Nanobody replacements against a Ferrimonas lipolytica helix-hairpin-helix protein

The target is the helix-hairpin-helix domain-containing protein from Ferrimonas lipolytica, possibly a single domain of it: MSADKGTTTAAVKAPVSATSKAQSSKNRVNINSASATQLANGLTGIGAKKAQAIVEFRSTHGKFKNINELSKVKGIGAELIAKNIERIAL

The starting nanobody, numbered sequentially along the chain: QVQLQESGGGLVQAGGSLRLSCAASGSIRSINYVGWYRQAPGKQRELVAHSLGDIYTKYADSVKGRFTISRDNAKNTVYLQMNSLKPEDTAVYYCNAVVYLRDGYFERYWGQGTQVTVSS

Computed backbone of the complex, before any changes:
């Protein structure tokens, strides 16, 4: 078979072009498991200090049972929660 | 799958009262945020009142002391009691809610609005 010359290793033409389309990923952060860095990166208006406060709160008071308990964290009020609520998972 | 249905709007004389209802239907675990908004002709939609669970409630200055937000969690229904109505309260009123779904996500929905007309 003389067609072997055209080794079909021409898969080279398939660059690693990741589809940059958003899948059904909701850009959500689980406040019961995320690291402080993940919280700060994933939530608007929550920086390193507030993110650390979230982690400390859940380590001393247990996991959040509902979204309202997040308002008990120092520096995090209901308005900030309302801004981020679509980015939060429990 | 989730729908918000407003009701209770209508025509009322100045000084009168109306109670708006917003019933959430579909497969939801809870309503976690509710907001009432209104839009008068030629104006931007504005926040009237909102609440996050039982821990936070805020009213626009123009309605403080006259309007009260409340909820019935067993019925998945939110209310806006509007007392001492004024002609400037005339608008389409919209319910906005963020609900907690069975898949562990929070999702925001809007109702289609209900007309409130306050005559002088």

All structures and changes in binding described here are computational predictions, unconfirmed by measurement.

The first variant makes three replacements in the starting design, our initial reference: L52->S, V98->F and G104->A. Binder L52, in CDR2, rests on target A78 and I81; in CDR3, V98 lies against target I85 and G104 grazes target A89 and L90. Predicted affinity decreases, and the reference stands. No reliable pose emerges, so we can only suspect that serine gives up hydrophobic burial or that the larger side chains crowd the interface.

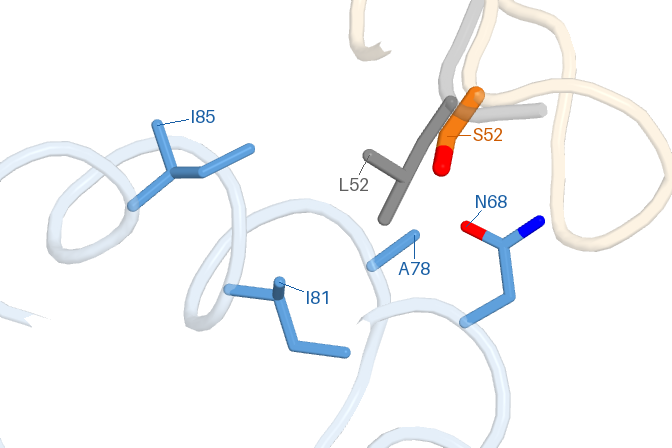
L52->S laid onto the earlier pose, with the old side chain gray, the new one orange and target N68, A78, I81 and I85 blue. The close-ups each come from a single predicted structure, whose polar contacts are dashed; the description keeps to bonds found in a majority of the models.

Next comes F106->P, alone in CDR3. The phenylalanine contacts target I67, I85, I88 and L90, and its backbone hydrogen-bonds to target R28. Predicted affinity increases greatly, making this the reference. Proline keeps that bond and packs against target R28, E86, I88 and A89. The binder settles differently, with its L52 trading target A78 for A82 and I85, and its D54 backbone bonding to target N68. A compact ring that restrains the loop probably allows a better overall fit.

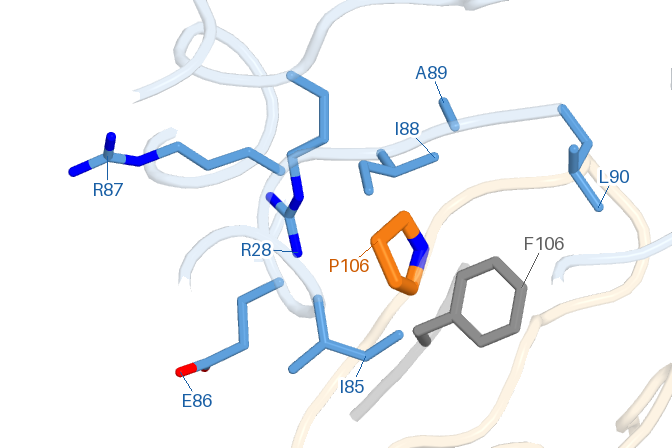
F106->P with target R28 and I85 through L90.

Y56->G and Y105->I remove two binder tyrosines, the first lying on target A78, the second on target S25 and R28. Predicted affinity is essentially unchanged, so the reference stays. Isoleucine still leans on R28, while glycine hardly reaches A78. Binder H50 gains a hydrogen bond to target E79, and binder D54 loses its bonds to target N68. Neither ring seems indispensable, although gains and losses may cancel.

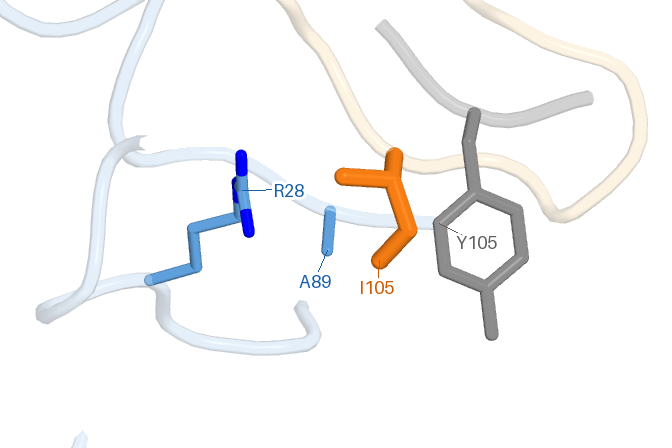
Y105->I beside target R28 and A89, with the old binder laid onto the new pose.

The next variant pairs Y100->L with P106->N in CDR3. Y100 touches target L90 and hydrogen-bonds to the target I88 backbone, while P106 fits among target R28, E86, I88 and A89. There is a large decrease in predicted affinity, and the pair is dropped. In the shifted pose, leucine only brushes L90. Asparagine bonds to R28 and the I88 backbone but lacks proline's packing, which may matter more than the added hydrogen bond.

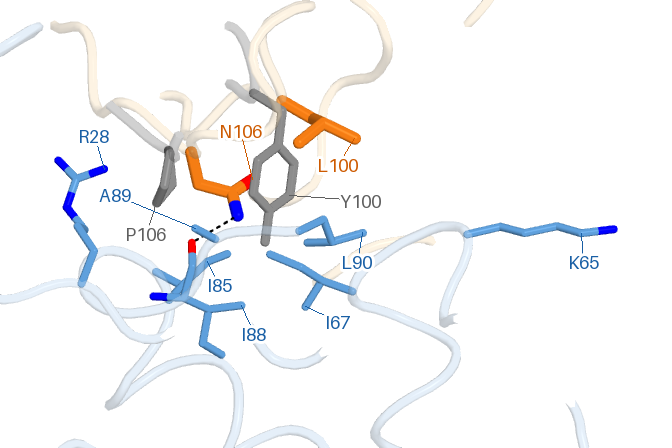
P106->N and Y100->L near target R28, I67, I85, I88 and L90.

Y100->L returns, now with D54->P and V99->I. Binder Y100 has the same contacts as before, D54 bonds to target N68 through backbone and side chain, and V99 has no steady partner. Predicted affinity increases sharply, and all three are carried forward. Leucine packs on target L90, I99 stays clear of the target, and P54 only skims N68. Binder N32, L52 and Y56 pick up target I85, A78 and E79, respectively. Improved nonpolar fit is plausible, though no single replacement can claim the gain. Leucine's compatibility here points to asparagine as the earlier problem.

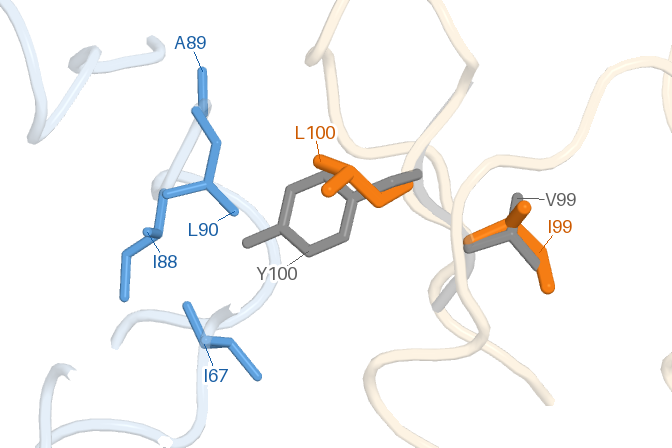
Y100->L and V99->I near target I67, I88, A89 and L90.

Y56->R changes only the CDR2 tyrosine lying across target A78 and E79. The result is a large decrease in predicted affinity, leaving the reference in place. Arginine might have paired with E79, but no dependable pose is found. Since glycine was tolerated in an earlier combination, trouble accommodating a long, charged side chain is likelier than a strict need for tyrosine.

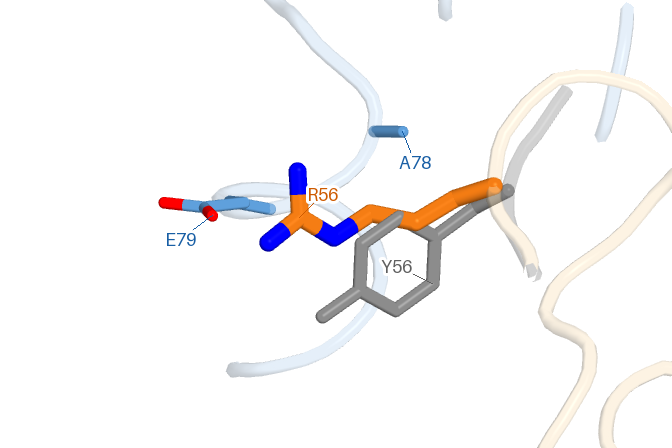
Y56->R laid onto the earlier pose, beside target A78 and E79.

P106->F restores the original residue where the binder's proline meets target R28, E86, I88 and A89. Predicted affinity decreases steeply, so proline stays. Phenylalanine recovers its hydrophobic partners, including target I85, but binder N32 and L52 both lose that residue. The large ring apparently makes its contacts at the other loops' expense.

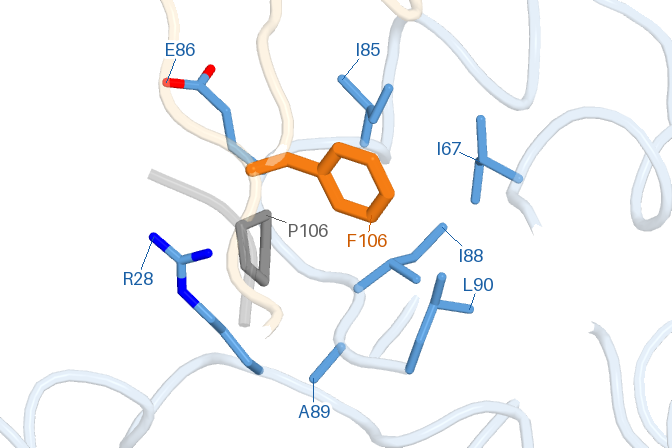
P106->F with target R28, I67, I85, E86, I88, A89 and L90.

V98->N and Y105->E replace CDR3 residues resting on target I85 and R28, respectively. This variant is set aside after a large decrease in predicted affinity. Without a trustworthy pose, there is no evidence that glutamate pairs with R28. A polar amide would be a poor neighbor for I85, but the two effects cannot be separated.

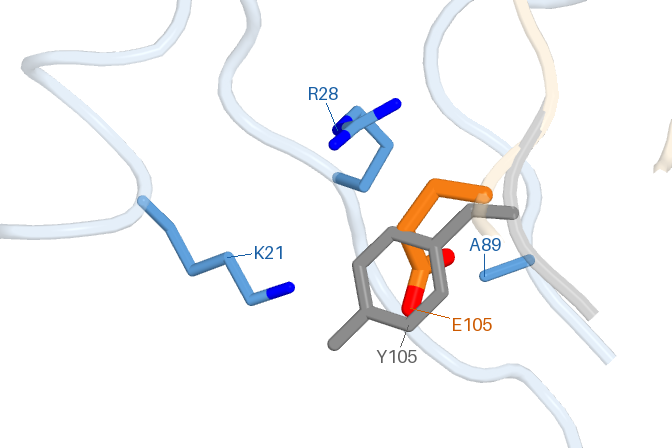
Y105->E laid onto the earlier pose, near target K21, R28 and A89.

Three CDR3 replacements follow: Y105->Q, E107->R and R108->M. Y105 lies on target R28, E107 forms a salt bridge with it, and R108 forms another with target E86. Predicted affinity decreases markedly, and none is kept. The pose moves, glutamine turns to target L90, R107 finds no steady partner, and methionine touches E86 without a charge to offer. Losing the complementary charges is a likely contributor.

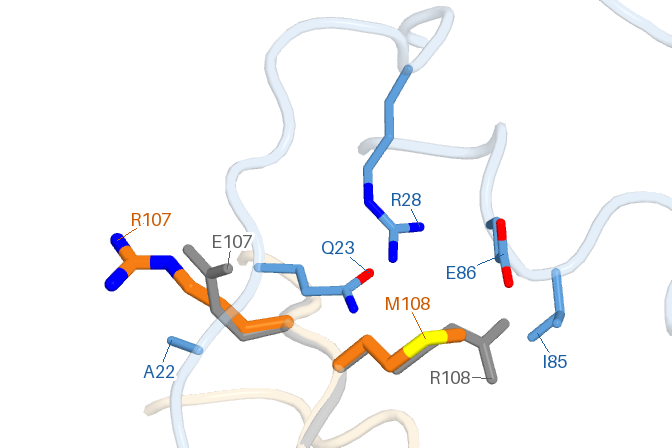
R108->M and E107->R near target R28, I85 and E86, with the old binder laid onto the new pose.

In CDR2, H50->D and P54->D introduce two aspartates. H50 has no steady target contact, and P54 just grazes target N68. Predicted affinity increases, and this becomes the reference. D54 restores the backbone and side-chain hydrogen bonds to N68, and binder I55 regains target S71, while binder Y56 leaves target E79. Those bonds offer a reasonable explanation, suggesting that the earlier gain came despite P54. D50 makes no steady contact, and its share is unknown.

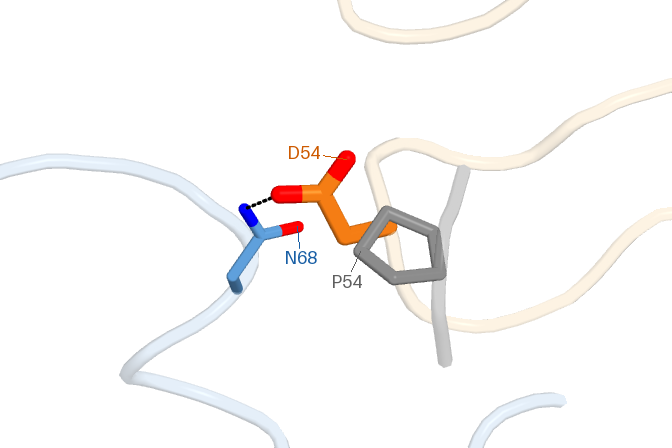
P54->D beside target N68.

G53->W comes together with R108->G. Binder G53 lightly touches target I67 and N68, and R108 is salt-bridged to target E86. A large decrease in predicted affinity leaves the reference unchanged. Tryptophan finds no steady contact, and in the altered pose binder D54 loses its backbone bond to N68. G108 bonds to E86 only through its backbone. Both added bulk in CDR2 and the missing charge could be responsible.

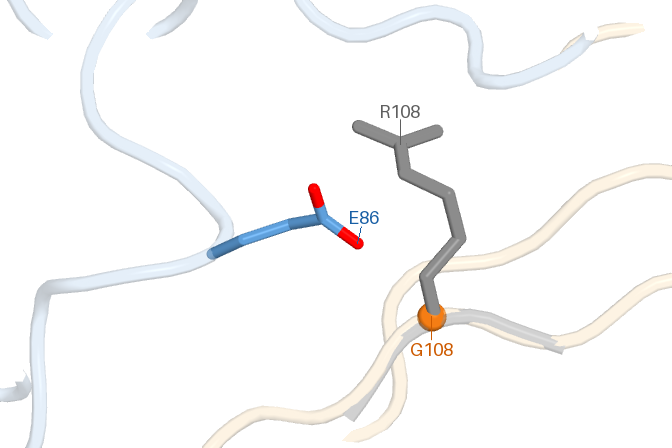
R108->G beside target E86, with the old binder laid onto the new pose.

The next set is R29->M and Y33->M in CDR1, with Y105->R in CDR3. R29 hydrogen-bonds to the target K65 backbone, Y33 brushes target I85, and Y105 lies on target R28. Here predicted affinity decreases, and the set is discarded. The pose shifts and M33 packs against I85, but M29 loses the hydrogen bond and R105 brings positive charge close to R28. Those costs may outweigh the new packing.

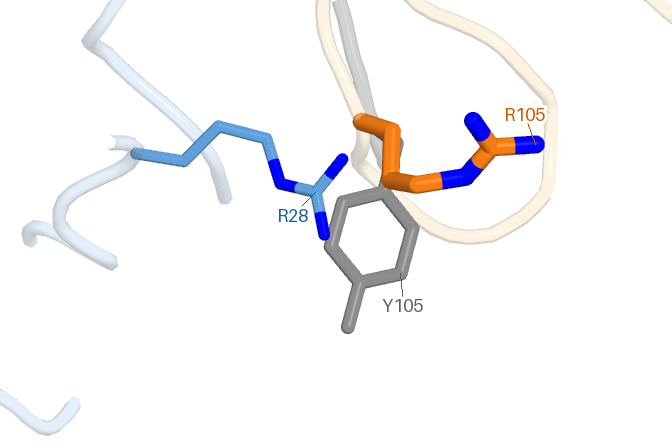
Y105->R beside target R28, with the old binder laid onto the new pose.

L100->N and E107->Y alter a binder leucine resting on target L90 and a glutamate that now only grazes target R28. Predicted affinity decreases, so the reference holds. Asparagine bonds to the target I88 backbone and tyrosine lies against R28, but the pose changes and binder R29 releases target K65. The new contacts perhaps fail to repay the lost leucine packing and negative charge.

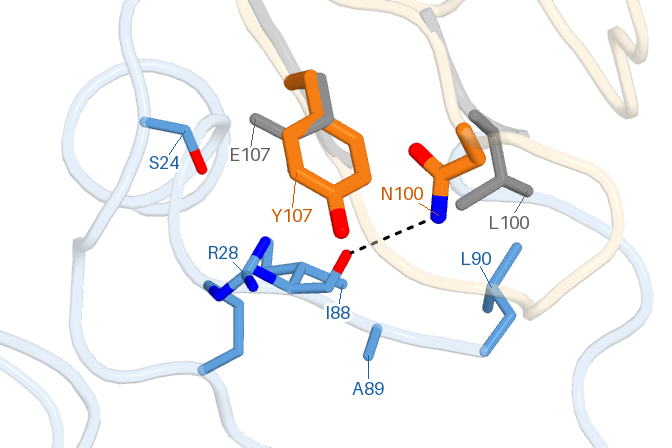
E107->Y and L100->N near target R28, I88 and L90, with the old binder laid onto the new pose.

With R29->P and E107->G, the binder changes the arginine bonded to the target K65 backbone and the glutamate near target R28. The decrease in predicted affinity is large, and neither is retained. Both new residues lack steady contacts, and as the binder repositions, its N32 and L52 lose target I85. Altered backbone preferences in the two loops may disturb packing well beyond the replaced sites.

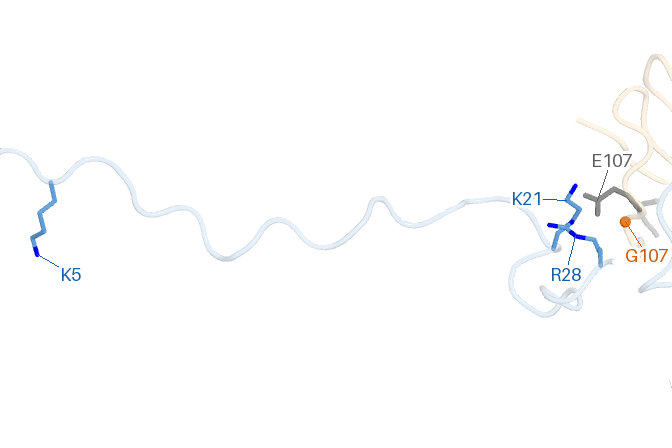
E107->G near target K5, K21 and R28.

Y105->D and E107->D place aspartates near target R28, which the binder's tyrosine packs against and its glutamate skims. Predicted affinity decreases substantially, and the reference remains. D107 does form a salt bridge with R28, but in the shifted pose D105 leaves it and merely brushes target L90. Charge pairing seems insufficient to replace packing against the arginine.

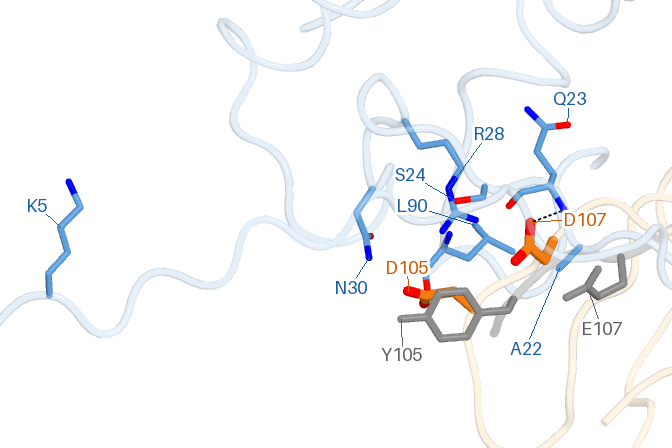
E107->D and Y105->D near target S24, R28, N30 and L90.

Y56->E, L100->S and G104->T span CDR2 and CDR3. Y56 rests on target A78 and L100 on target L90, with which G104 shares a backbone-to-backbone hydrogen bond. Predicted affinity again decreases greatly, and the variant is not kept. Glutamate still touches A78, but the pose moves and neither serine nor threonine holds a steady contact. Losing both attachments to L90 is a plausible cause.

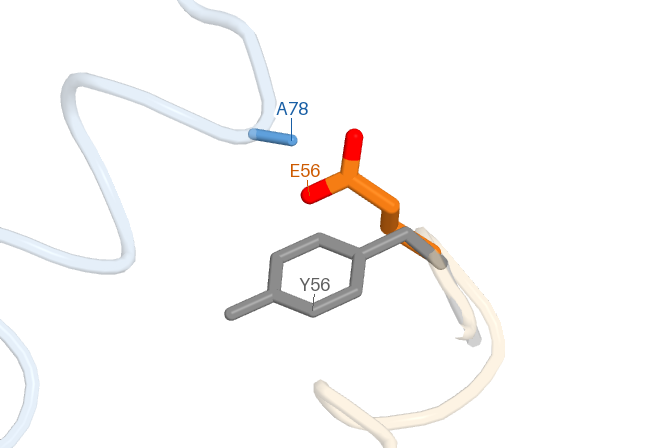
Y56->E beside target A78, with the old binder laid onto the new pose.

The best design overall carries H50->D, V99->I, Y100->L and F106->P, with position 54 back at aspartate. Its interface is confidently modelled, and its predicted affinity is far above the starting design's.

Final sequence: QVQLQESGGGLVQAGGSLRLSCAASGSIRSINYVGWYRQAPGKQRELVADSLGDIYTKYADSVKGRFTISRDNAKNTVYLQMNSLKPEDTAVYYCNAVILLRDGYPERYWGQGTQVTVSS

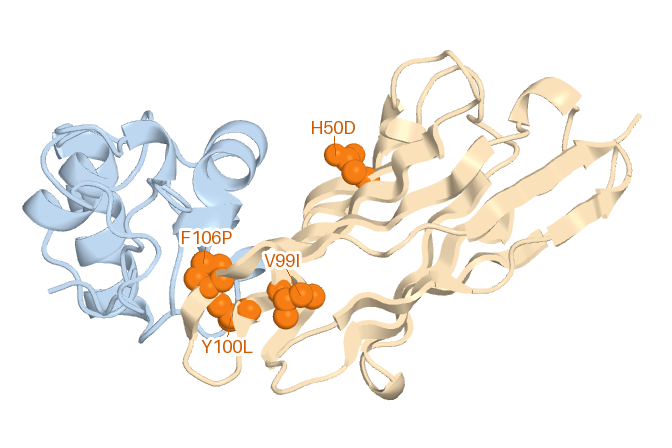
The final complex, with the target pale blue, the binder pale orange and side chains that differ from the start as orange spheres.

Against this target, the predictions favor a compact proline at binder position 106, beside target R28 and the E86 to A89 stretch. This is the best-isolated preference: phenylalanine there appears to keep other loops off target I85. On the helical surface from target A78 to I85, they favor aliphatic binder L52 and V98, supported by N32 and I55. At target L90, they favor binder L100 for packing and G104 for a backbone bond.

Around that packing, the favored design uses binder D54 to hydrogen-bond with target N68, R29 to reach the target K65 backbone, and R108 to pair with target E86. Binder position 105 seems to want an uncharged side chain that can lie along target R28, with glutamate retained at 107. The predictions argue against arginine at binder 56 and, less firmly because the replacements came in groups, against bulk at 53, 98 or 104, charge at 105, and small polar residues at 52, 98 or 100.